The site on this SnoaL-like protein from Promicromonosporaceae posed a problem of mixed chemistry. Nonpolar side chains and exposed backbone lay beside several acidic residues, so a binder had to cover a greasy surface while leaving nearby polar groups with partners or water.

Target sequence: MTTTRLSAHDLIDGWGRLWNGELGLAPWLVTDDFTIRFGNPALAADADALRGPEALAEFIGAFRAGRDGLRYATTVERSGPGHAVCVWRADDDAAGVRVGGIDVFDLGDDGRAAHVWSVTAGRPLA

Starting nanobody: DVQLQASGGGSVQAGGSLRLSCVASQNNVLDDWAGWYRQVPGSQRERVALISGDRTRYAGSVEGRFTISRDNAKNSIYLQMNNLKPEDSAVYYCRAFPKGAYWGQGTQVTVSS

All structures here were predicted, and the effect of each mutation was judged by computation, with nothing measured. Numbering runs sequentially along each chain, without an antibody scheme.

In the starting model, the binder's Trp33, Leu50 and CDR2 loop covered the target's stretch from Gly24 to Trp28. Binder Tyr37 and Arg47 engaged target Glu54, Arg47 also reached target Asp32, and binder Arg95 paired with target Glu58. Each variant was built on and compared with the best design so far, called the reference.

## Variant 1: positions 52, 57 and 98

Mutating serine 52 to leucine, arginine 57 to leucine and proline 98 to arginine greatly weakened predicted binding. The binder's Ser52 and Arg57 had hydrogen-bonded to the target backbone at Gly24 and Pro27, which leucine side chains cannot do. No reliable pose emerged, and the three effects could not be separated.

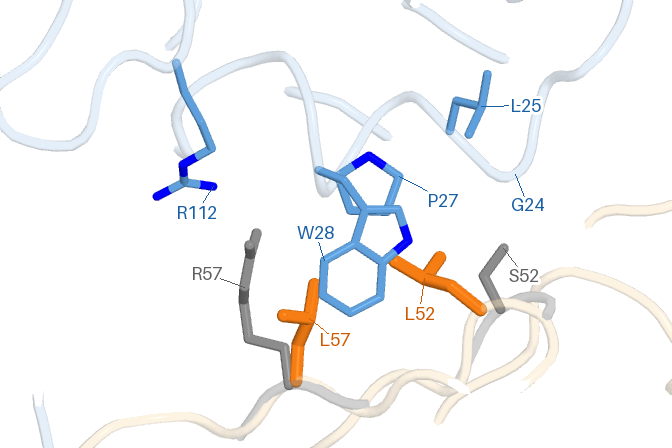
Serine 52 and arginine 57 to leucine, overlaid on the earlier pose near target Gly24, Pro27 and Trp28, with old side chains gray, new ones orange and target residues blue. Throughout, dashed lines are the polar contacts of just the one model drawn; only those that persist from model to model count as bonds in the text.

## Variant 2: position 50

The leucine 50 to phenylalanine variant performed worse than the reference in the prediction. Both side chains lay against target Pro27 and Trp28, so the ring found no new partner. Some packing was gained elsewhere, and the contacts left the decline unexplained.

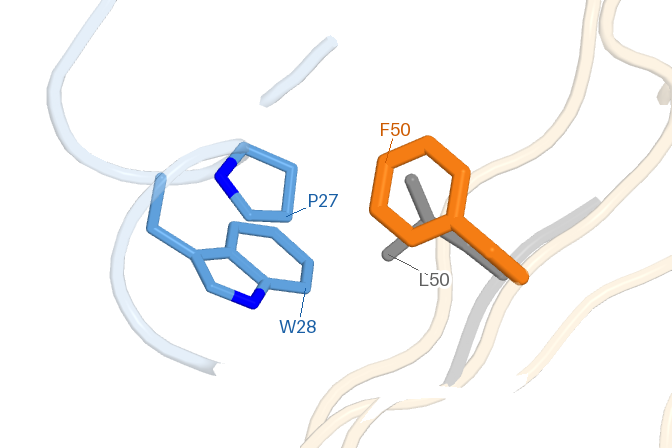
Leucine 50 to phenylalanine beside target Pro27 and Trp28.

## Variant 3: position 101

The alanine 101 to serine variant was expected to keep roughly the reference's affinity. Alanine had no steady partner, whereas serine hydrogen-bonded to target Glu58. Such a bond may only replace one to water. The starting design remained the reference.

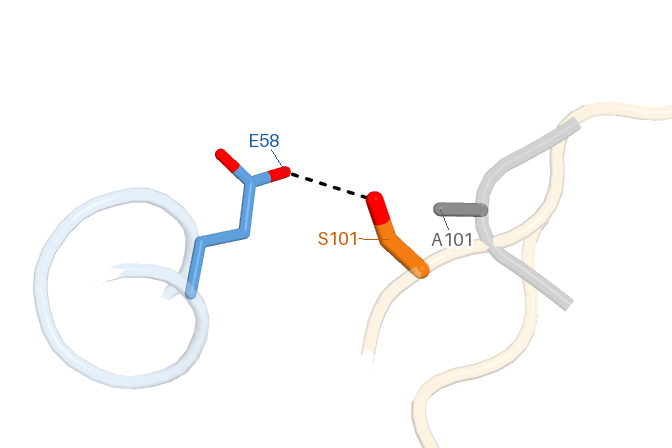
Alanine 101 to serine beside target Glu58.

## Variant 4: positions 55, 56 and 97

Together, arginine 55 to isoleucine, threonine 56 to valine and phenylalanine 97 to tyrosine sharply weakened modelled binding. Binder Arg55 had rested on target Trp28, which Thr56 only grazed, and binder Phe97 on target Glu54. Short, branched isoleucine may have covered Trp28 poorly, but the model could not place this variant with confidence.

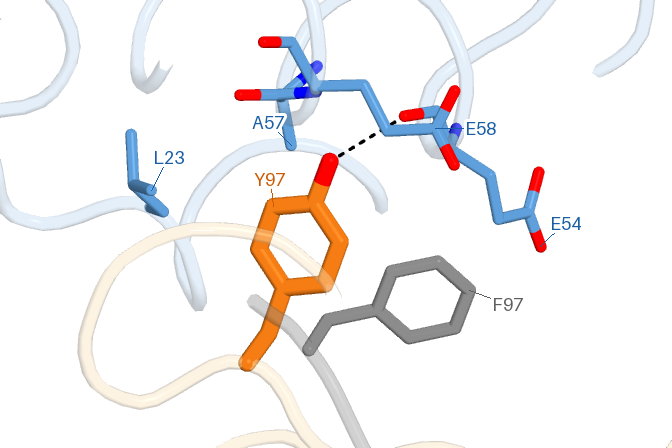
Phenylalanine 97 to tyrosine near target Glu54, Ala57 and Glu58.

## Variant 5: positions 32, 33 and 101

With aspartate 32 to glutamate, tryptophan 33 to phenylalanine and alanine 101 to glutamate, the variant was predicted to fare worse than the reference. Binder Asp32 and Ala101 had contributed little contact, while Trp33 had spanned the target from Gly24 and Pro27 to Glu54 and Ala57. The new pose was uncertain, though a smaller ring and an acid near target Glu58 were both plausible costs.

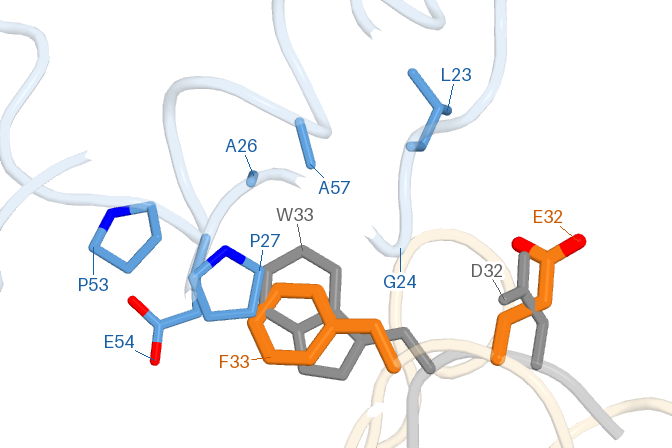
Aspartate 32 to glutamate and tryptophan 33 to phenylalanine near target Gly24, Pro27 and Glu54.

## Variant 6: positions 33, 52 and 101

Tryptophan 33 to leucine, serine 52 to glycine and alanine 101 to serine brought a predicted gain in affinity, making this the new reference. Leu33 covered a smaller patch, at target Leu23, Gly24 and Pro27. Gly52 gave up serine's hydrogen bond, and Ser101 met target Glu58.

The binder's Asp32 now hydrogen-bonded to the target backbone at Leu23 and Gly24, suggesting that smaller side chains let the loops settle differently. Ser101 had been neutral alone, which pointed to the other two mutations without separating them.

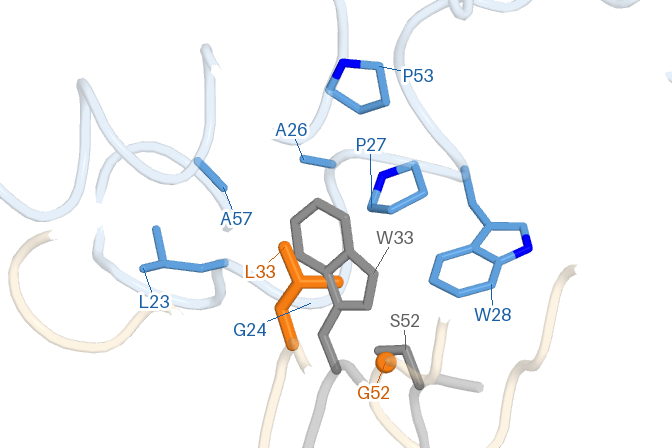
Tryptophan 33 to leucine and serine 52 to glycine near target Leu23, Gly24, Pro27 and Trp28.

## Variant 7: position 32

Mutating the binder's aspartate 32 to glutamine strengthened predicted binding, and it was carried forward. Glutamine kept both backbone hydrogen bonds and added packing against target Leu23. A longer, neutral amide can donate hydrogen bonds and is cheaper to bury than a carboxylate, which probably helped. The gain came although binder Arg95 lost its salt bridge to target Glu58.

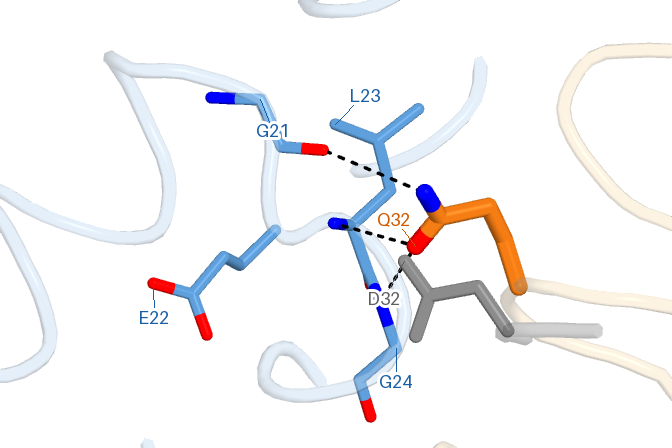
Aspartate 32 to glutamine beside target Glu22, Leu23 and Gly24.

## Variant 8: positions 33, 52 and 57

The variant with leucine 33 to glutamine, glycine 52 to asparagine and arginine 57 to tryptophan performed far worse than the reference in the model. The pose shifted, with Gln33 leaving target Pro27 to hydrogen-bond with Glu22. Asn52 and Trp57 lay on target Trp28, but position 57 lost its backbone bond, and binder Gln32 lost its hold on target Leu23 and Gly24.

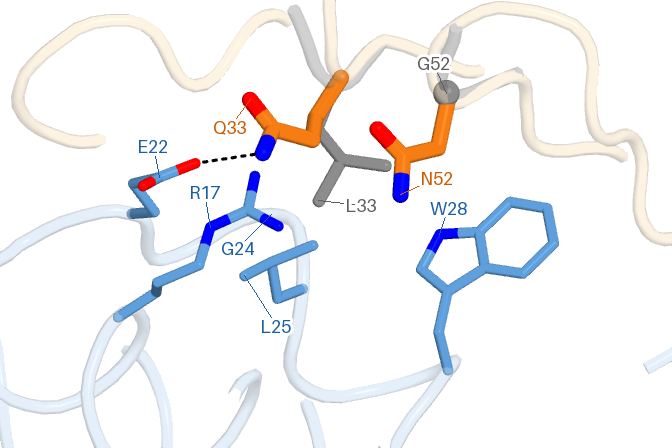
Leucine 33 to glutamine and glycine 52 to asparagine, with the old binder overlaid on the new pose, near target Glu22, Gly24, Leu25 and Trp28.

## Variant 9: positions 55, 98 and 101

Arginine 55 to tyrosine, proline 98 to arginine and serine 101 to histidine were expected to cost much affinity. In the reference, Arg55 touched target Trp28, Pro98 sat against target Leu23, Glu58 and Gly61, and Ser101 bonded to Glu58. The bulkier replacements may have crowded these contacts, but no dependable pose was available to show it.

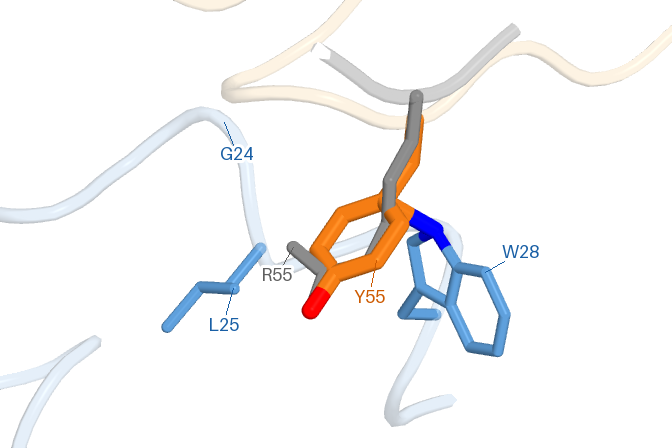
Arginine 55 to tyrosine near target Gly24, Leu25 and Trp28.

## Variant 10: positions 32, 52 and 55

Combining glutamine 32 to aspartate, glycine 52 to asparagine and arginine 55 to lysine greatly weakened computed binding. The first mutation undid the gain of variant 7, the second added bulk beside target Gly24 and Trp28, and the third altered a Trp28 contact. With the pose unresolved, their shares were unknown.

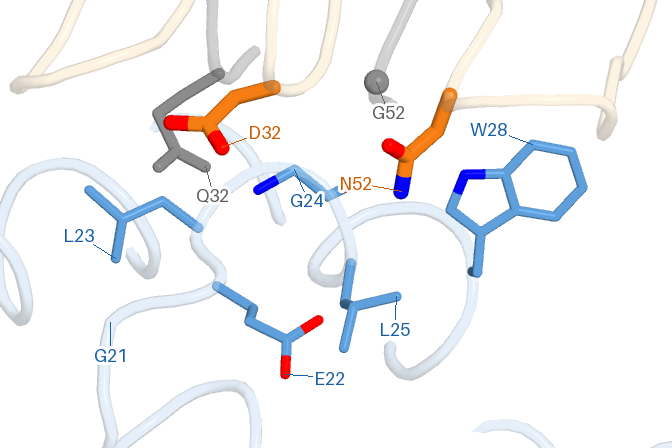
Glutamine 32 to aspartate and glycine 52 to asparagine near target Leu23, Gly24 and Trp28.

## Variant 11: positions 32, 57 and 101

With glutamine 32 to isoleucine, arginine 57 to aspartate and serine 101 to arginine, predicted performance fell far below the reference. All three original residues had made hydrogen bonds, to target Leu23 and Gly24, Pro27, and Glu58 respectively. Although no convincing pose formed, aspartate near target Arg112 and arginine near Glu58 evidently could not rescue the combination.

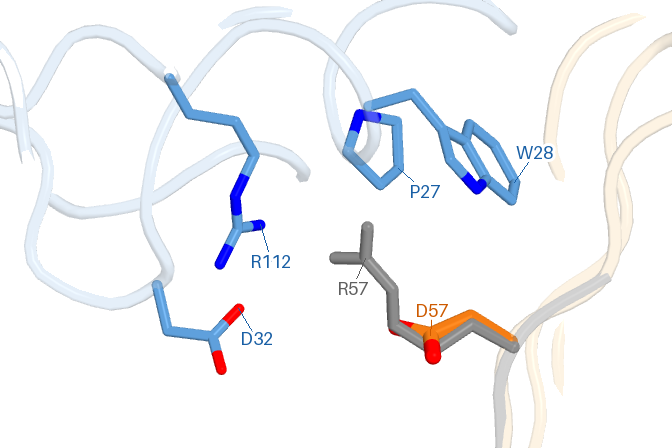
Arginine 57 to aspartate, overlaid on the earlier pose, near target Pro27, Trp28, Asp32 and Arg112.

## Variant 12: positions 57, 98 and 99

The variant with arginine 57 to lysine, proline 98 to tyrosine and lysine 99 to arginine was predicted to gain affinity and became the reference. Lys57 kept arginine's bond to target Pro27, its packing on Trp28 and its closeness to the like-charged Arg112. Tyr98 made less contact than proline, only brushing the target.

Unlike the unengaged Lys99, Arg99 reached target Ala65 and formed a salt bridge with Asp68. Binder Arg95 also regained target Glu58. No single mutation could be credited.

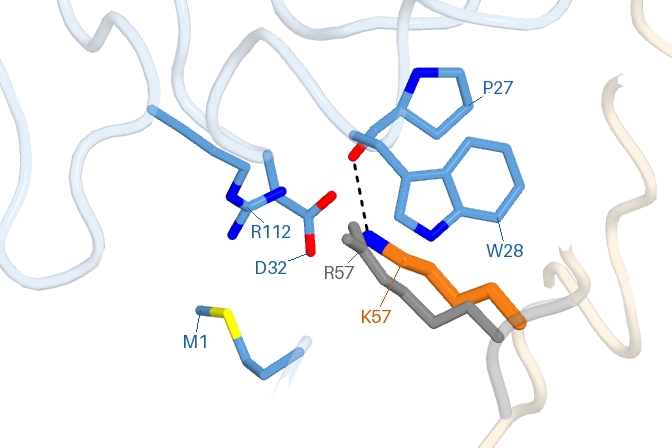
Arginine 57 to lysine near target Pro27, Trp28, Asp32 and Arg112.

## Variant 13: positions 55, 56 and 97

Arginine 55 to glutamine, threonine 56 to leucine and phenylalanine 97 to tyrosine weakened predicted binding. Each kept its predecessor's partners: target Trp28 for the first two, and target Glu54, Ala57 and Glu58 for the third. However, binder Lys57 lost both Pro27 and Trp28, suggesting a disturbed CDR2 loop.

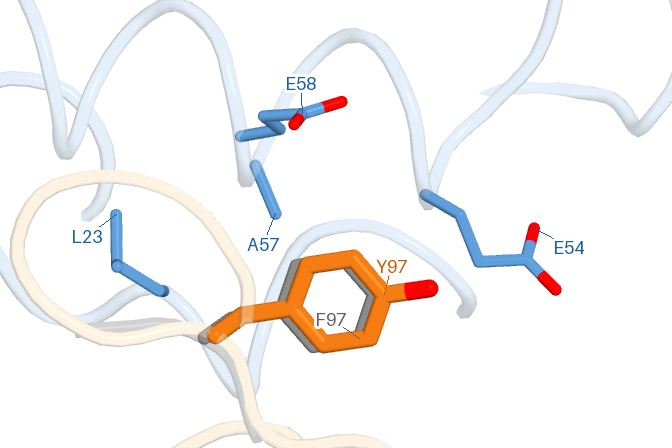
Phenylalanine 97 to tyrosine against target Glu54, Ala57 and Glu58.

## Variant 14: position 33

The leucine 33 to glutamine variant fared far worse than the reference in the prediction. Leucine had covered target Gly24 and Pro27, and glutamine gave no trustworthy pose. Since the two are similar in size, polarity was the likely problem, here and perhaps in variant 8.

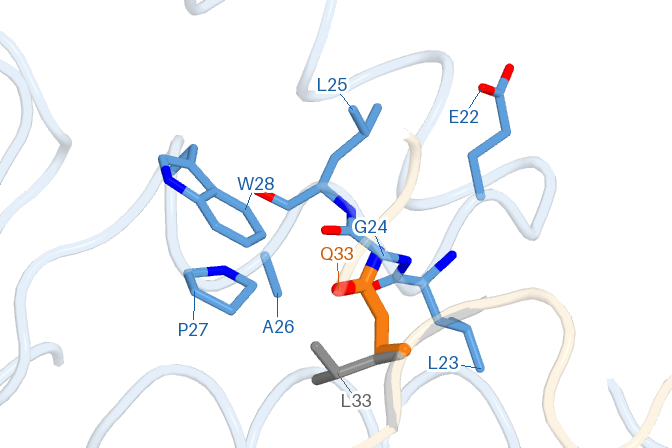
Leucine 33 to glutamine, overlaid on the earlier pose, near target Gly24 and Pro27.

## Variant 15: positions 52, 98 and 100

Glycine 52 to asparagine, tyrosine 98 to threonine and glycine 100 to tyrosine were expected to lose much affinity. The originals had only skimmed the target, Gly52 at Gly24 and Trp28, Tyr98 at Leu23 and Gly61, and Gly100 around Gly61. Replacing two glycines may have caused crowding or backbone strain, though the pose was too uncertain to tell.

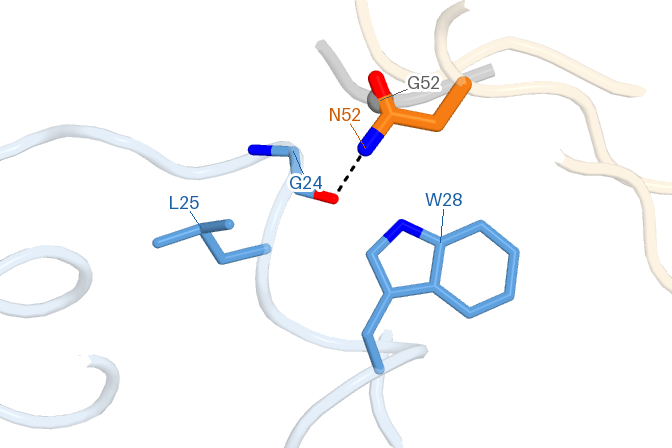
Glycine 52 to asparagine near target Gly24, Leu25 and Trp28.

## Variant 16: position 99

Mutating arginine 99 to glutamate left predicted binding about as it was, and arginine was retained. Glutamate still lay on target Ala65 but lost the salt bridge to Asp68. Tolerance of a reversed charge implied that this bridge mattered little and probably did not explain variant 12.

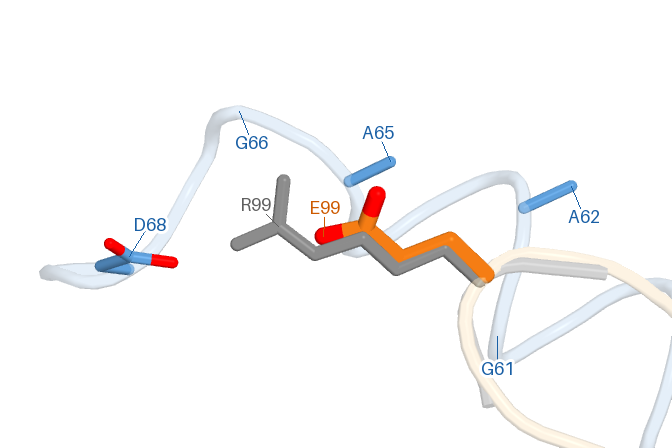
Arginine 99 to glutamate near target Ala65 and Asp68.

## Variant 17: positions 95, 97 and 101

The variant with arginine 95 to isoleucine, phenylalanine 97 to tyrosine and serine 101 to aspartate performed far worse than the reference in the model. Tyr97 kept phenylalanine's contacts, but Ile95 lost the salt bridge to target Glu58, and Asp101 replaced a hydrogen bond to it with a like charge. That glutamate had probably been left both unpaired and repelled.

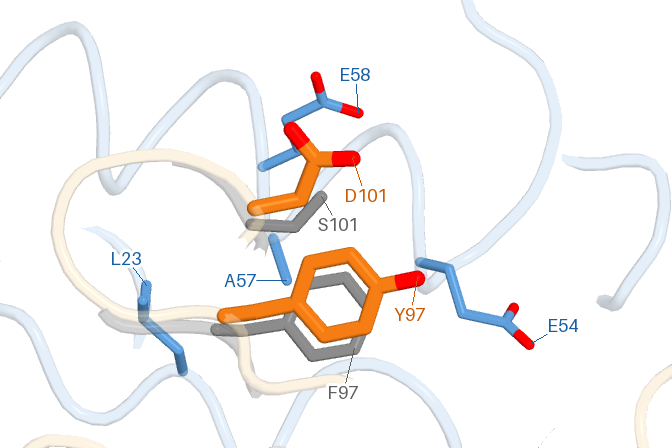
Phenylalanine 97 to tyrosine and serine 101 to aspartate near target Glu54, Ala57 and Glu58.

## Variant 18: position 52

The glycine 52 to leucine variant was predicted to suffer a large loss of affinity. Glycine had lain just within reach of target Gly24 and Trp28, and leucine produced no credible pose. This suggested too little room for a large side chain, consistent with the earlier variants carrying leucine or asparagine there.

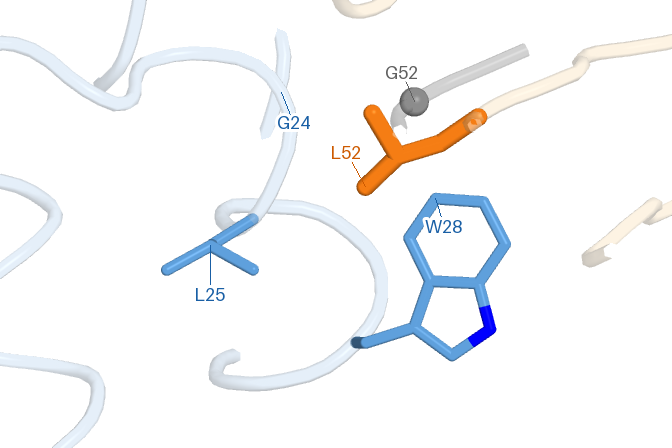
Glycine 52 to leucine near target Gly24, Leu25 and Trp28.

## Variant 19: position 52

Mutating glycine 52 to proline weakened modelled binding, though less than leucine had. Proline packed against target Gly24, Pro27 and Trp28, more contact than glycine made, but binder Leu33 lost Gly24. Even this compact ring may have nudged its neighbour away or stiffened the loop.

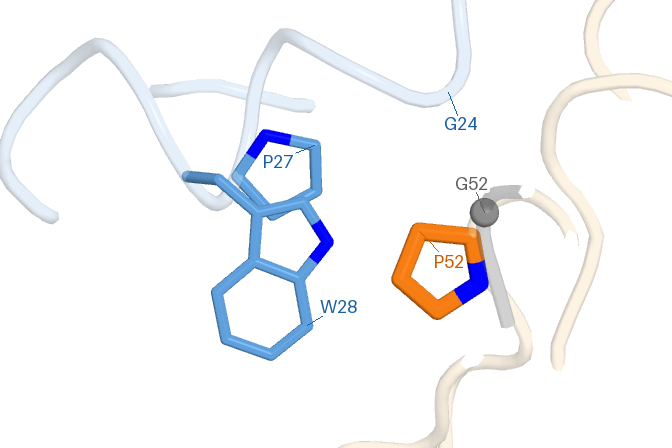
Glycine 52 to proline against target Gly24, Pro27 and Trp28.

## What the predictions favored

Variant 12 was the best design overall, with a confidently modelled interface and far better predicted binding than the start. It carried Gln32, Leu33, Gly52, Lys57, Tyr98, Arg99 and Ser101.

Final nanobody: DVQLQASGGGSVQAGGSLRLSCVASQNNVLDQLAGWYRQVPGSQRERVALIGGDRTKYAGSVEGRFTISRDNAKNSIYLQMNNLKPEDSAVYYCRAFYRGSYWGQGTQVTVSS

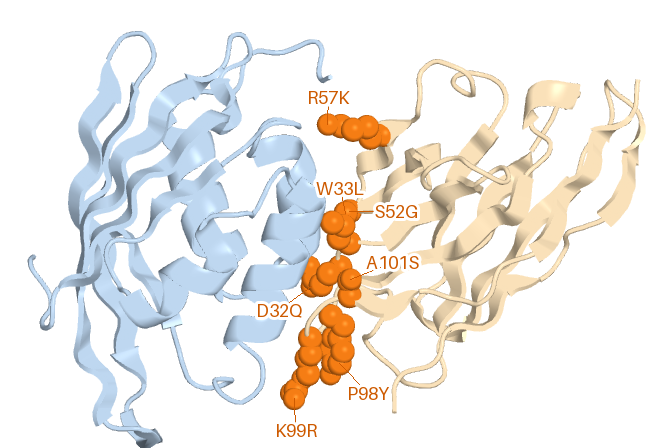
The final complex, with the target pale blue, the binder pale orange and side chains that differ from the start as orange spheres.

Along the target's Leu23 to Trp28 stretch, the predictions favored a neutral hydrogen-bond donor at binder position 32, leucine at 33 and 50, and glycine at 52. The best design also laid long basic side chains at 55 and 57 on target Trp28, with Lys57 bonding to the Pro27 backbone.

On the acidic side, it kept binder Tyr37 and Arg47 on target Glu54, although neither was varied. Binder Arg95 and Ser101 partnered target Glu58, with Phe97 packed alongside, while position 99 tolerated either charge. The clearest things to avoid were a polar residue at 33, bulk at 52 and a ring at 50. Combined mutations also argued, less directly, against tyrosine at 97 and against removing Arg95 or adding an acid beside target Glu58.